# Tuning a nanobody against a bacterial DNA methyltransferase

The target is a bacterial protein annotated as a DNA methyltransferase, or possibly one domain of it. The site is a helix bearing both acidic and hydrophobic side chains, together with the loops on either side.

Target sequence: MDQEKTIGFSELVRSAVKRIPRGRVATYGQIAKLAGNPRAARGVVWILHSSSGKHGLPWHRVINSRGVIALKPGTGLEEQVMRLVDEGVRVEPGGRVDLKKYQWAD

Starting nanobody, 114 residues: QVQLQESGGGLVQAGGSLRLSCAASGSGFNPSIMGWYRQAPGKQREFVAISAGGRTKYAGSVKGRFTISRDNAKNTVYLQMNSLEPEDTAVYYCNVWDTKGYYWGQGTQVTVSA

Folding the sequences together gives this model.
Amino acid sequence: MDQEKTIGFSELVRSAVKRIPRGRVATYGQIAKLAGNPRAARGVVWILHSSSGKHGLPWHRVINSRGVIALKPGTGLEEQVMRLVDEGVRVEPGGRVDLKKYQWAD
Amino acid sequence: QVQLQESGGGLVQAGGSLRLSCAASGSGFNPSIMGWYRQAPGKQREFVAISAGGRTKYAGSVKGRFTISRDNAKNTVYLQMNSLEPEDTAVYYCNVWDTKGYYWGQGTQVTVSA
Repeated sequence: MDQEKTIGFSELVRSAVKRIPRGRVATYGQIAKLAGNPRAARGVVWILHSSSGKHGLPWHRVINSRGVIALKPGTGLEEQVMRLVDEGVRVEPGGRVDLKKYQWAD
Repeated sequence: QVQLQESGGGLVQAGGSLRLSCAASGSGFNPSIMGWYRQAPGKQREFVAISAGGRTKYAGSVKGRFTISRDNAKNTVYLQMNSLEPEDTAVYYCNVWDTKGYYWGQGTQVTVSA
């Protein structure tokens, strides 16, 4: 494994995610692009899963490109929904968020 | 299949109270998210309350007046509505979410007269 690329990309992802404003959302692809690799959205998912708790990341503000929370019940869905609602983000049933209204204009 | 049955709606004077119930049926169904939404005539459906992961949240317009609760043994969620106002008049829908998708009830009418 290329440790230098992993450390560099992971840190850029965490930095970008920390910049998402309260009450806004970003897509995984948007974060990957900000971290210098627009094709690495799966890498963003992995980084958020593996390091959000340790770094206190607002991981709940990251959703898929269709504006949908991709987590399933029992895997963090409930927490993500509740954190977004607490910030004033409208979460429709099915986990849908209106990106036109809530997406971060980075 | 999952079926949702709302009950407890009706006509009430301003300042009054109602308790809505939403029972989920369909043997083996155990939703982790339950919520209440409402739709007034000519308006979009709006969020009212949600219960998920042992926590609750409310729309600002109902906070302090409405209380969501659950009876896990009966697979039922409730909405206690106090200090009702004419602006609370709407059809109230419950919604549940499980691993296969999400389901809506048919709605119960709440009418608050001045």

Numbering runs sequentially along each chain and follows no antibody scheme. All structures and binding outcomes here are computed, not measured in the lab. Each design modifies the best one so far, called the working design.

## 1. I50W + Y102V

Q: The binder's I50, in CDR2, rests on target M82, while Y102, in CDR3, lies against target P93 and G94. True or false: I50W + Y102V changes binding very little.

A: False; predicted binding deteriorates, with no reliable placement on the target. Tryptophan may crowd the helix, or valine may suit the loop poorly.

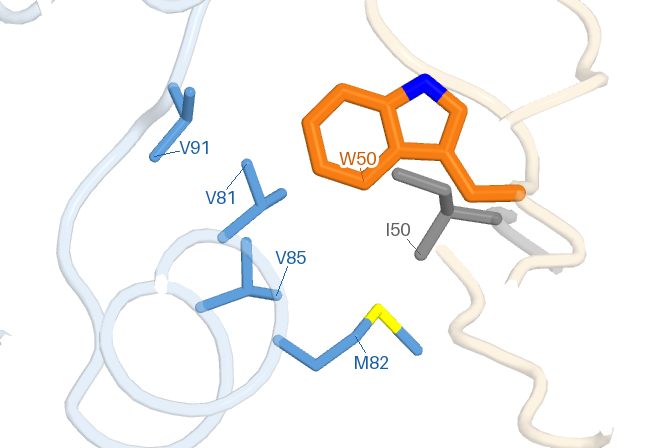
I50W near target V81, M82, V85 and V91, with the old side chain gray, the new one orange and target residues blue. Dashes in these pictures mark polar contacts in a single prediction; some don't hold up in repeat predictions, and the text doesn't count them.

## 2. K57N + T99S

Q: K57 in CDR2 touches target V85 and forms a salt bridge with D86; T99 in CDR3 touches target P73. With K57N + T99S, would the complex be more or less stable?

A: More stable, by prediction, and this becomes the working design. N57 keeps the V85 contact and hydrogen-bonds to D86, while S99 only grazes target L71, K72, P73 and L77. A compact, neutral hydrogen-bond donor apparently serves D86 well enough, though either substitution could supply the gain.

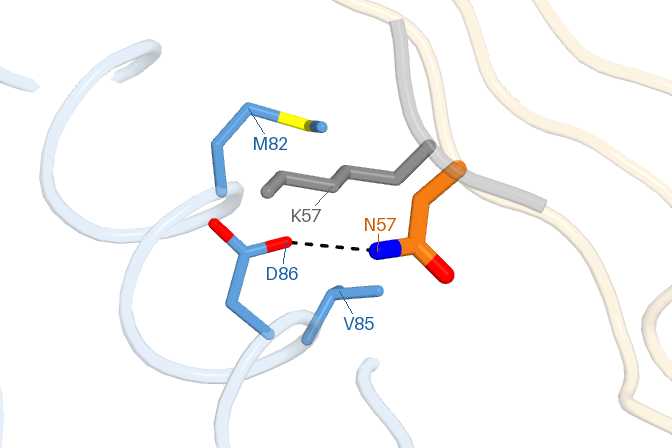
K57N beside target M82, V85 and D86.

## 3. A52T + N57R

Q: A52 in CDR2 sits against target E78 and M82, and N57 meets target V85 and D86. Does A52T + N57R make a better binder?

A: No, a far worse one is predicted, with no dependable pose. Arginine could in principle pair with D86, but its length, or threonine's branching, may not fit against the helix.

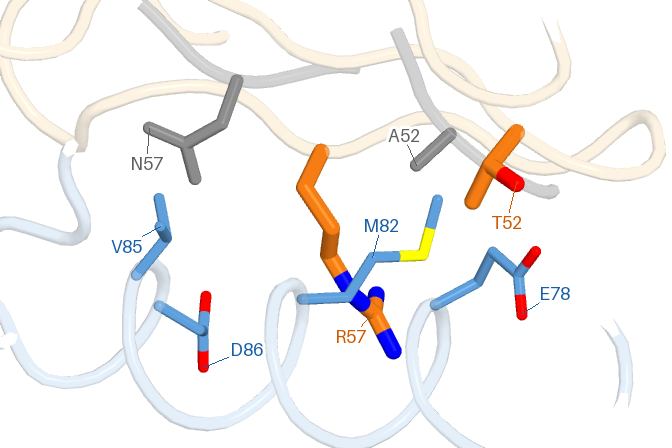
A52T + N57R with target E78, M82, V85 and D86.

## 4. N95F + W97V

Q: In CDR3, N95 touches target P93, and W97 spans target L77, V81, V91, P93, G94 and G95. Would swapping in N95F + W97V be an upgrade?

A: No, a large predicted downgrade that leaves the docking uncertain. Valine probably cannot bridge helix and loop as the broad tryptophan ring does, and phenylalanine may also crowd P93.

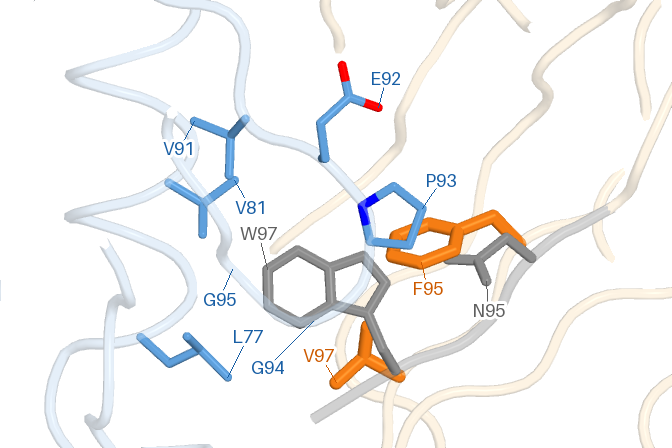
N95F + W97V laid onto the earlier pose, near target L77, V81, V91 and P93.

## 5. A52R + Y102K

Q: The binder's A52 contacts target E78 and M82, and its Y102 covers target P93 and G94. True or false: A52R + Y102K would outperform the working design.

A: False; it is expected to underperform badly, and no convincing complex emerges. Nearby acidic residues might welcome arginine's charge, but the space alanine occupies may be too small. Lysine's share of the loss is unknown.

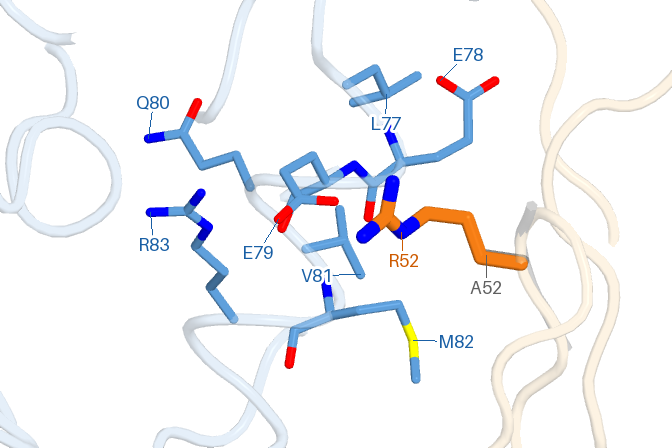
A52R laid onto the earlier pose, near target E78, E79 and M82.

## 6. S32M + N57D

Q: S32 in CDR1 hydrogen-bonds to target E78, as N57 does to target D86. Any binding penalty from S32M + N57D?

A: Yes, a heavy predicted penalty, with no trustworthy pose. Methionine lacks serine's hydroxyl, and aspartate would put a negative charge beside D86, so both acids plausibly lose a partner.

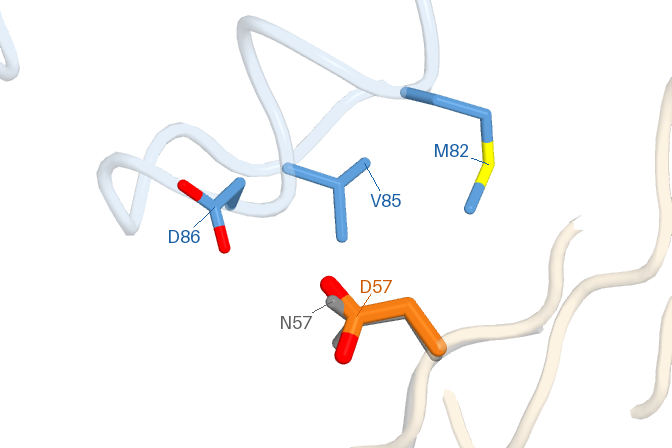
N57D beside target M82, V85 and D86.

## 7. R55Y + N95S

Q: R55 in CDR2 leans on target M82 and forms a salt bridge with E79; the binder's N95 touches target P93. True or false: R55Y + N95S hardly changes binding.

A: False; computed binding falls sharply and the placement is unresolved. Tyrosine cannot form a salt bridge, and serine may be too short to support P93.

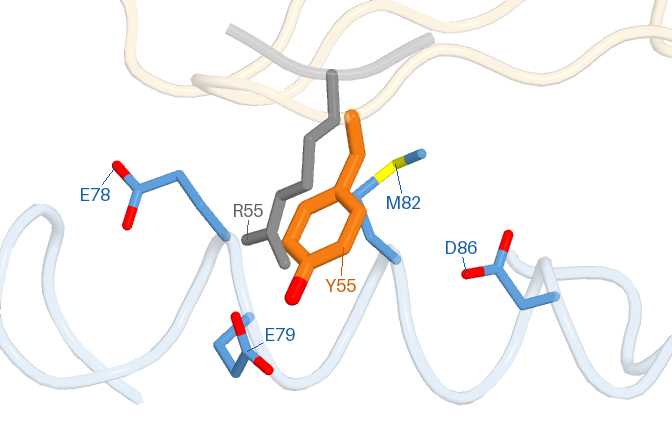
R55Y laid onto the earlier pose, near target E78, E79, M82 and D86.

## 8. S32M + A52P

Q: The binder's S32 and A52 both touch target E78, and A52 also meets M82. Would S32M + A52P make the complex more or less stable?

A: Much less stable in the prediction, with no clear pose. Methionine again removes a hydroxyl, and proline may distort the CDR2 backbone.

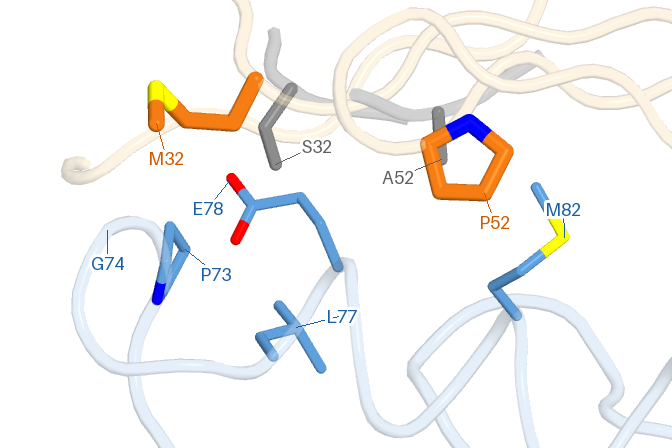
S32M + A52P with target P73, L77, E78 and M82.

## 9. I33M + R55P

Q: I33 in CDR1 now rests on target L77 and V81, while R55 engages target E79 and M82. Does I33M + R55P improve the binder?

A: No, it is predicted to be far worse and finds no settled position. Proline removes a charge and restricts the backbone, which may matter more than the conservative change to methionine.

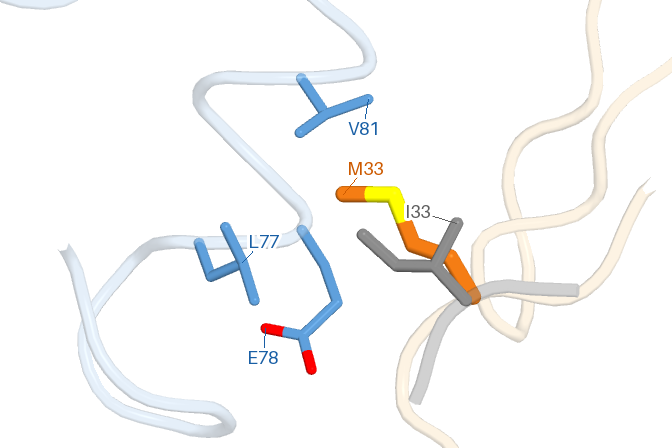
I33M laid onto the earlier pose, near target L77, E78 and V81.

## 10. R55S + D98N

Q: The binder's R55 contacts target E79 and M82, and D98 in CDR3 lies against target P73. Suppose R55S + D98N goes in: is that an upgrade?

A: No, a predicted downgrade, without a reliable pose. Serine has neither arginine's charge nor its reach, a likely cost, although neutralizing D98 could contribute.

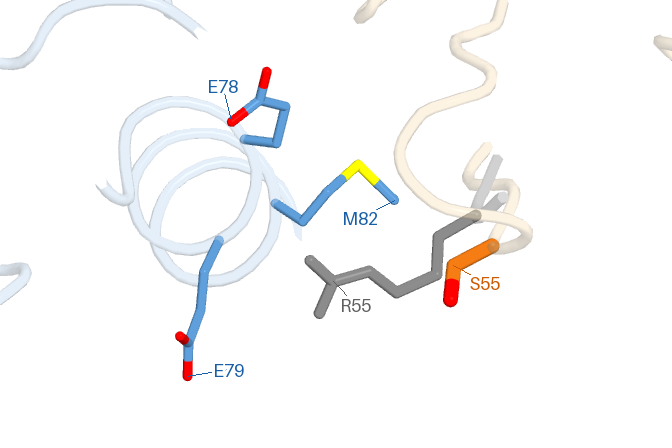
R55S near target E78, E79 and M82.

## 11. I33V + Y102T

Q: The binder's I33 touches target L77 and V81, and its Y102 touches target P93 and G94. True or false: I33V + Y102T would outperform the working design.

A: True; predicted binding improves, and both substitutions join the working design. V33 makes no consistent target contact, while T102 stays against P93 and hydrogen-bonds to the G94 backbone. Valine, tried at 102 in design 1, has a similar shape but no hydroxyl. That hints at a role for the hydroxyl, though neither substitution is tested alone.

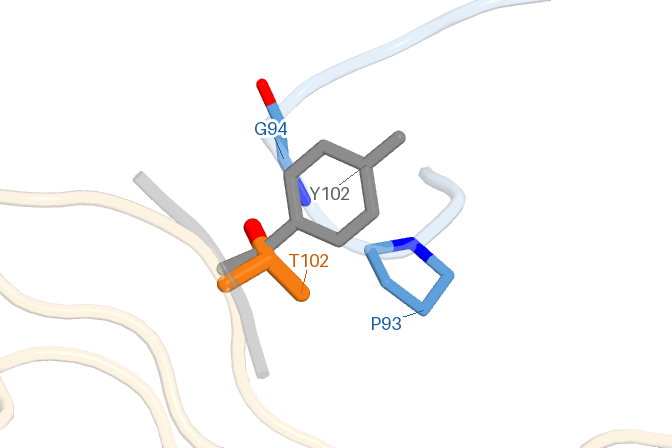
Y102T beside target P93 and G94.

## 12. S32T + A52I

Q: The binder's S32 now nestles against target P73 and E78, with A52 still on target E78 and M82. Any penalty from S32T + A52I?

A: Yes, a large one is computed, and the docking becomes uncertain. Threonine keeps the hydroxyl, so added bulk is the likelier problem. Threonine, arginine, proline and isoleucine at 52 all accompany steep losses, suggesting a tight space.

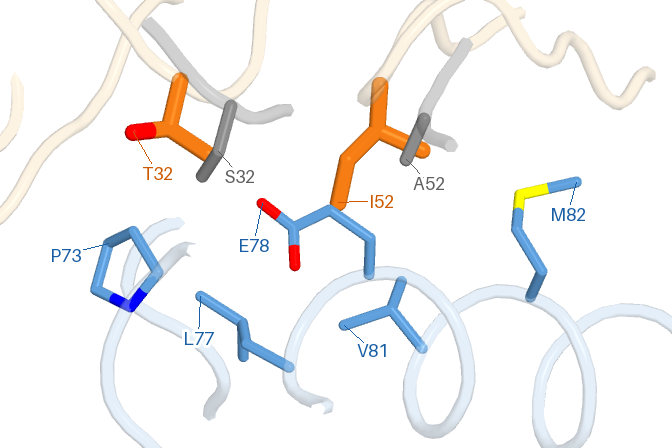
S32T + A52I with target P73, L77, E78, V81 and M82.

## 13. I50A + R55K

Q: The binder's I50 and R55 both press on target M82, and R55's salt bridge now goes to target D86. True or false: I50A + R55K makes little difference to binding.

A: False; modelled binding deteriorates greatly, with no credible pose. Lysine preserves the charge, so the cause may be lost packing around M82 or the loss of arginine's hydrogen-bonding geometry.

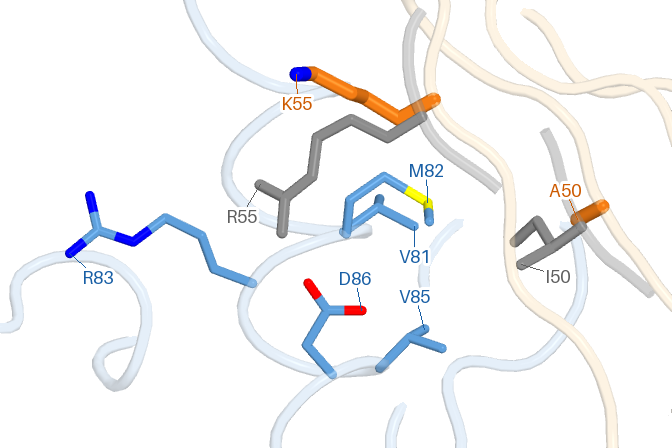
I50A + R55K laid onto the earlier pose, near target M82, V85 and D86.

## 14. P31L + K100M

Q: Neither P31 in CDR1 nor K100 in CDR3 touches the target consistently. Would P31L + K100M leave the complex more or less stable?

A: More stable, as modelled, and this becomes the working design. The new side chains make no lasting contact either, but the binder's W97 regains target V91 and its D98 regains target P73. Direct contacts do not explain the gain; the loops may settle differently.

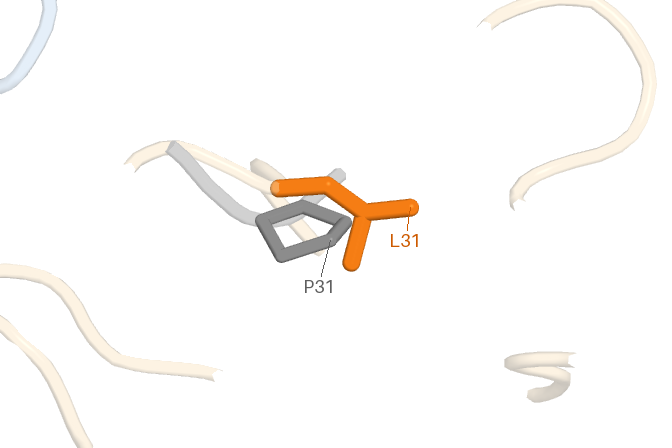
P31L, with no target residue close enough to draw.

## 15. D98E + T102D

Q: In CDR3, D98 rests on target P73 and T102 on target P93. Does D98E + T102D make a better binder?

A: No, a worse one by prediction. Both proline contacts survive, but target L77 loses the binder's W97 and picks up V33. The altered acidic side chains may nudge CDR3 and disturb the tryptophan's fit.

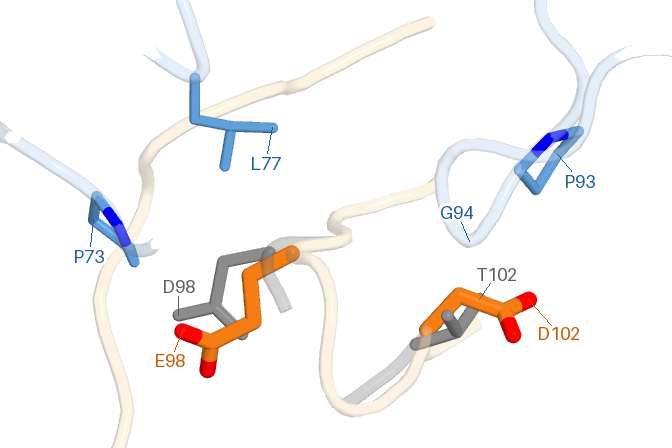
D98E + T102D with target P73, L77, P93 and G94.

## 16. D98E + S99A

Q: The binder's D98 touches target P73, and its S99 now hydrogen-bonds to the backbone of target L71. Would D98E + S99A be an upgrade?

A: No, a computed downgrade. Both new residues merely brush P73, and alanine has no hydroxyl for L71. That lost bond is a plausible cause, but D98E also features in the previous decline.

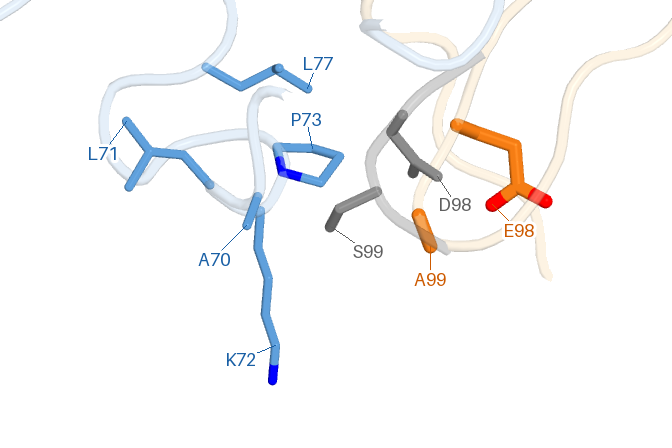
D98E + S99A near target L71, K72, P73 and L77.

## 17. N57G + S99G

Q: The binder's N57 touches target V85 and hydrogen-bonds to D86, while its S99 bonds to target L71. True or false: N57G + S99G would outperform the working design.

A: False; it is predicted to fall far short. G57 only skims target M82 and V85, and G99 target P73 and L77. W97 also loses target V81, V91 and P93. Glycine removes the side-chain hydrogen bonds and probably loosens the surrounding backbone.

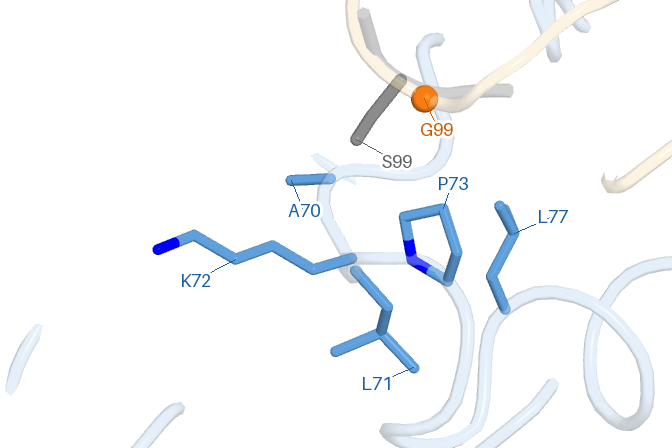
S99G near target L71, K72, P73 and L77.

## What this target wants

Design 14 is the best overall, carrying P31L + I33V + K57N + T99S + K100M + Y102T. Its predicted binding is far better than the starting nanobody's, although confidence in the modelled interface is only moderate.

Final sequence: QVQLQESGGGLVQAGGSLRLSCAASGSGFNLSVMGWYRQAPGKQREFVAISAGGRTNYAGSVKGRFTISRDNAKNTVYLQMNSLEPEDTAVYYCNVWDSMGTYWGQGTQVTVSA

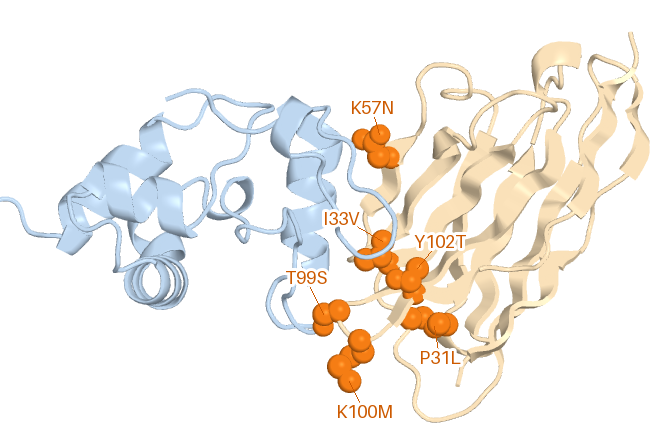
The final complex, with the target pale blue, the binder pale orange and side chains that differ from the start as orange spheres.

The predictions favor a hydrophobic center. A broad aromatic at binder position 97 bridges target L77 and V81 and the loop around P93. The binder's I50, a small A52 and the long R55 gather around target M82, while its Y37, N95, T102 and W104 surround target P93.

Around that center, they favor hydrogen-bond donors: S32 for target E78, N57 and the positively charged R55 for target D86, and S99 for the backbone of target L71. Positions without steady contacts, such as 31 and 100, can matter too.

They disfavor enlarging binder positions 32 or 52, drastically resizing 50, replacing R55, N95, W97 or D98, putting an acid at 57, and stripping the polar groups from 57 and 99. Because every substitution comes paired with another, each single-position preference remains an inference.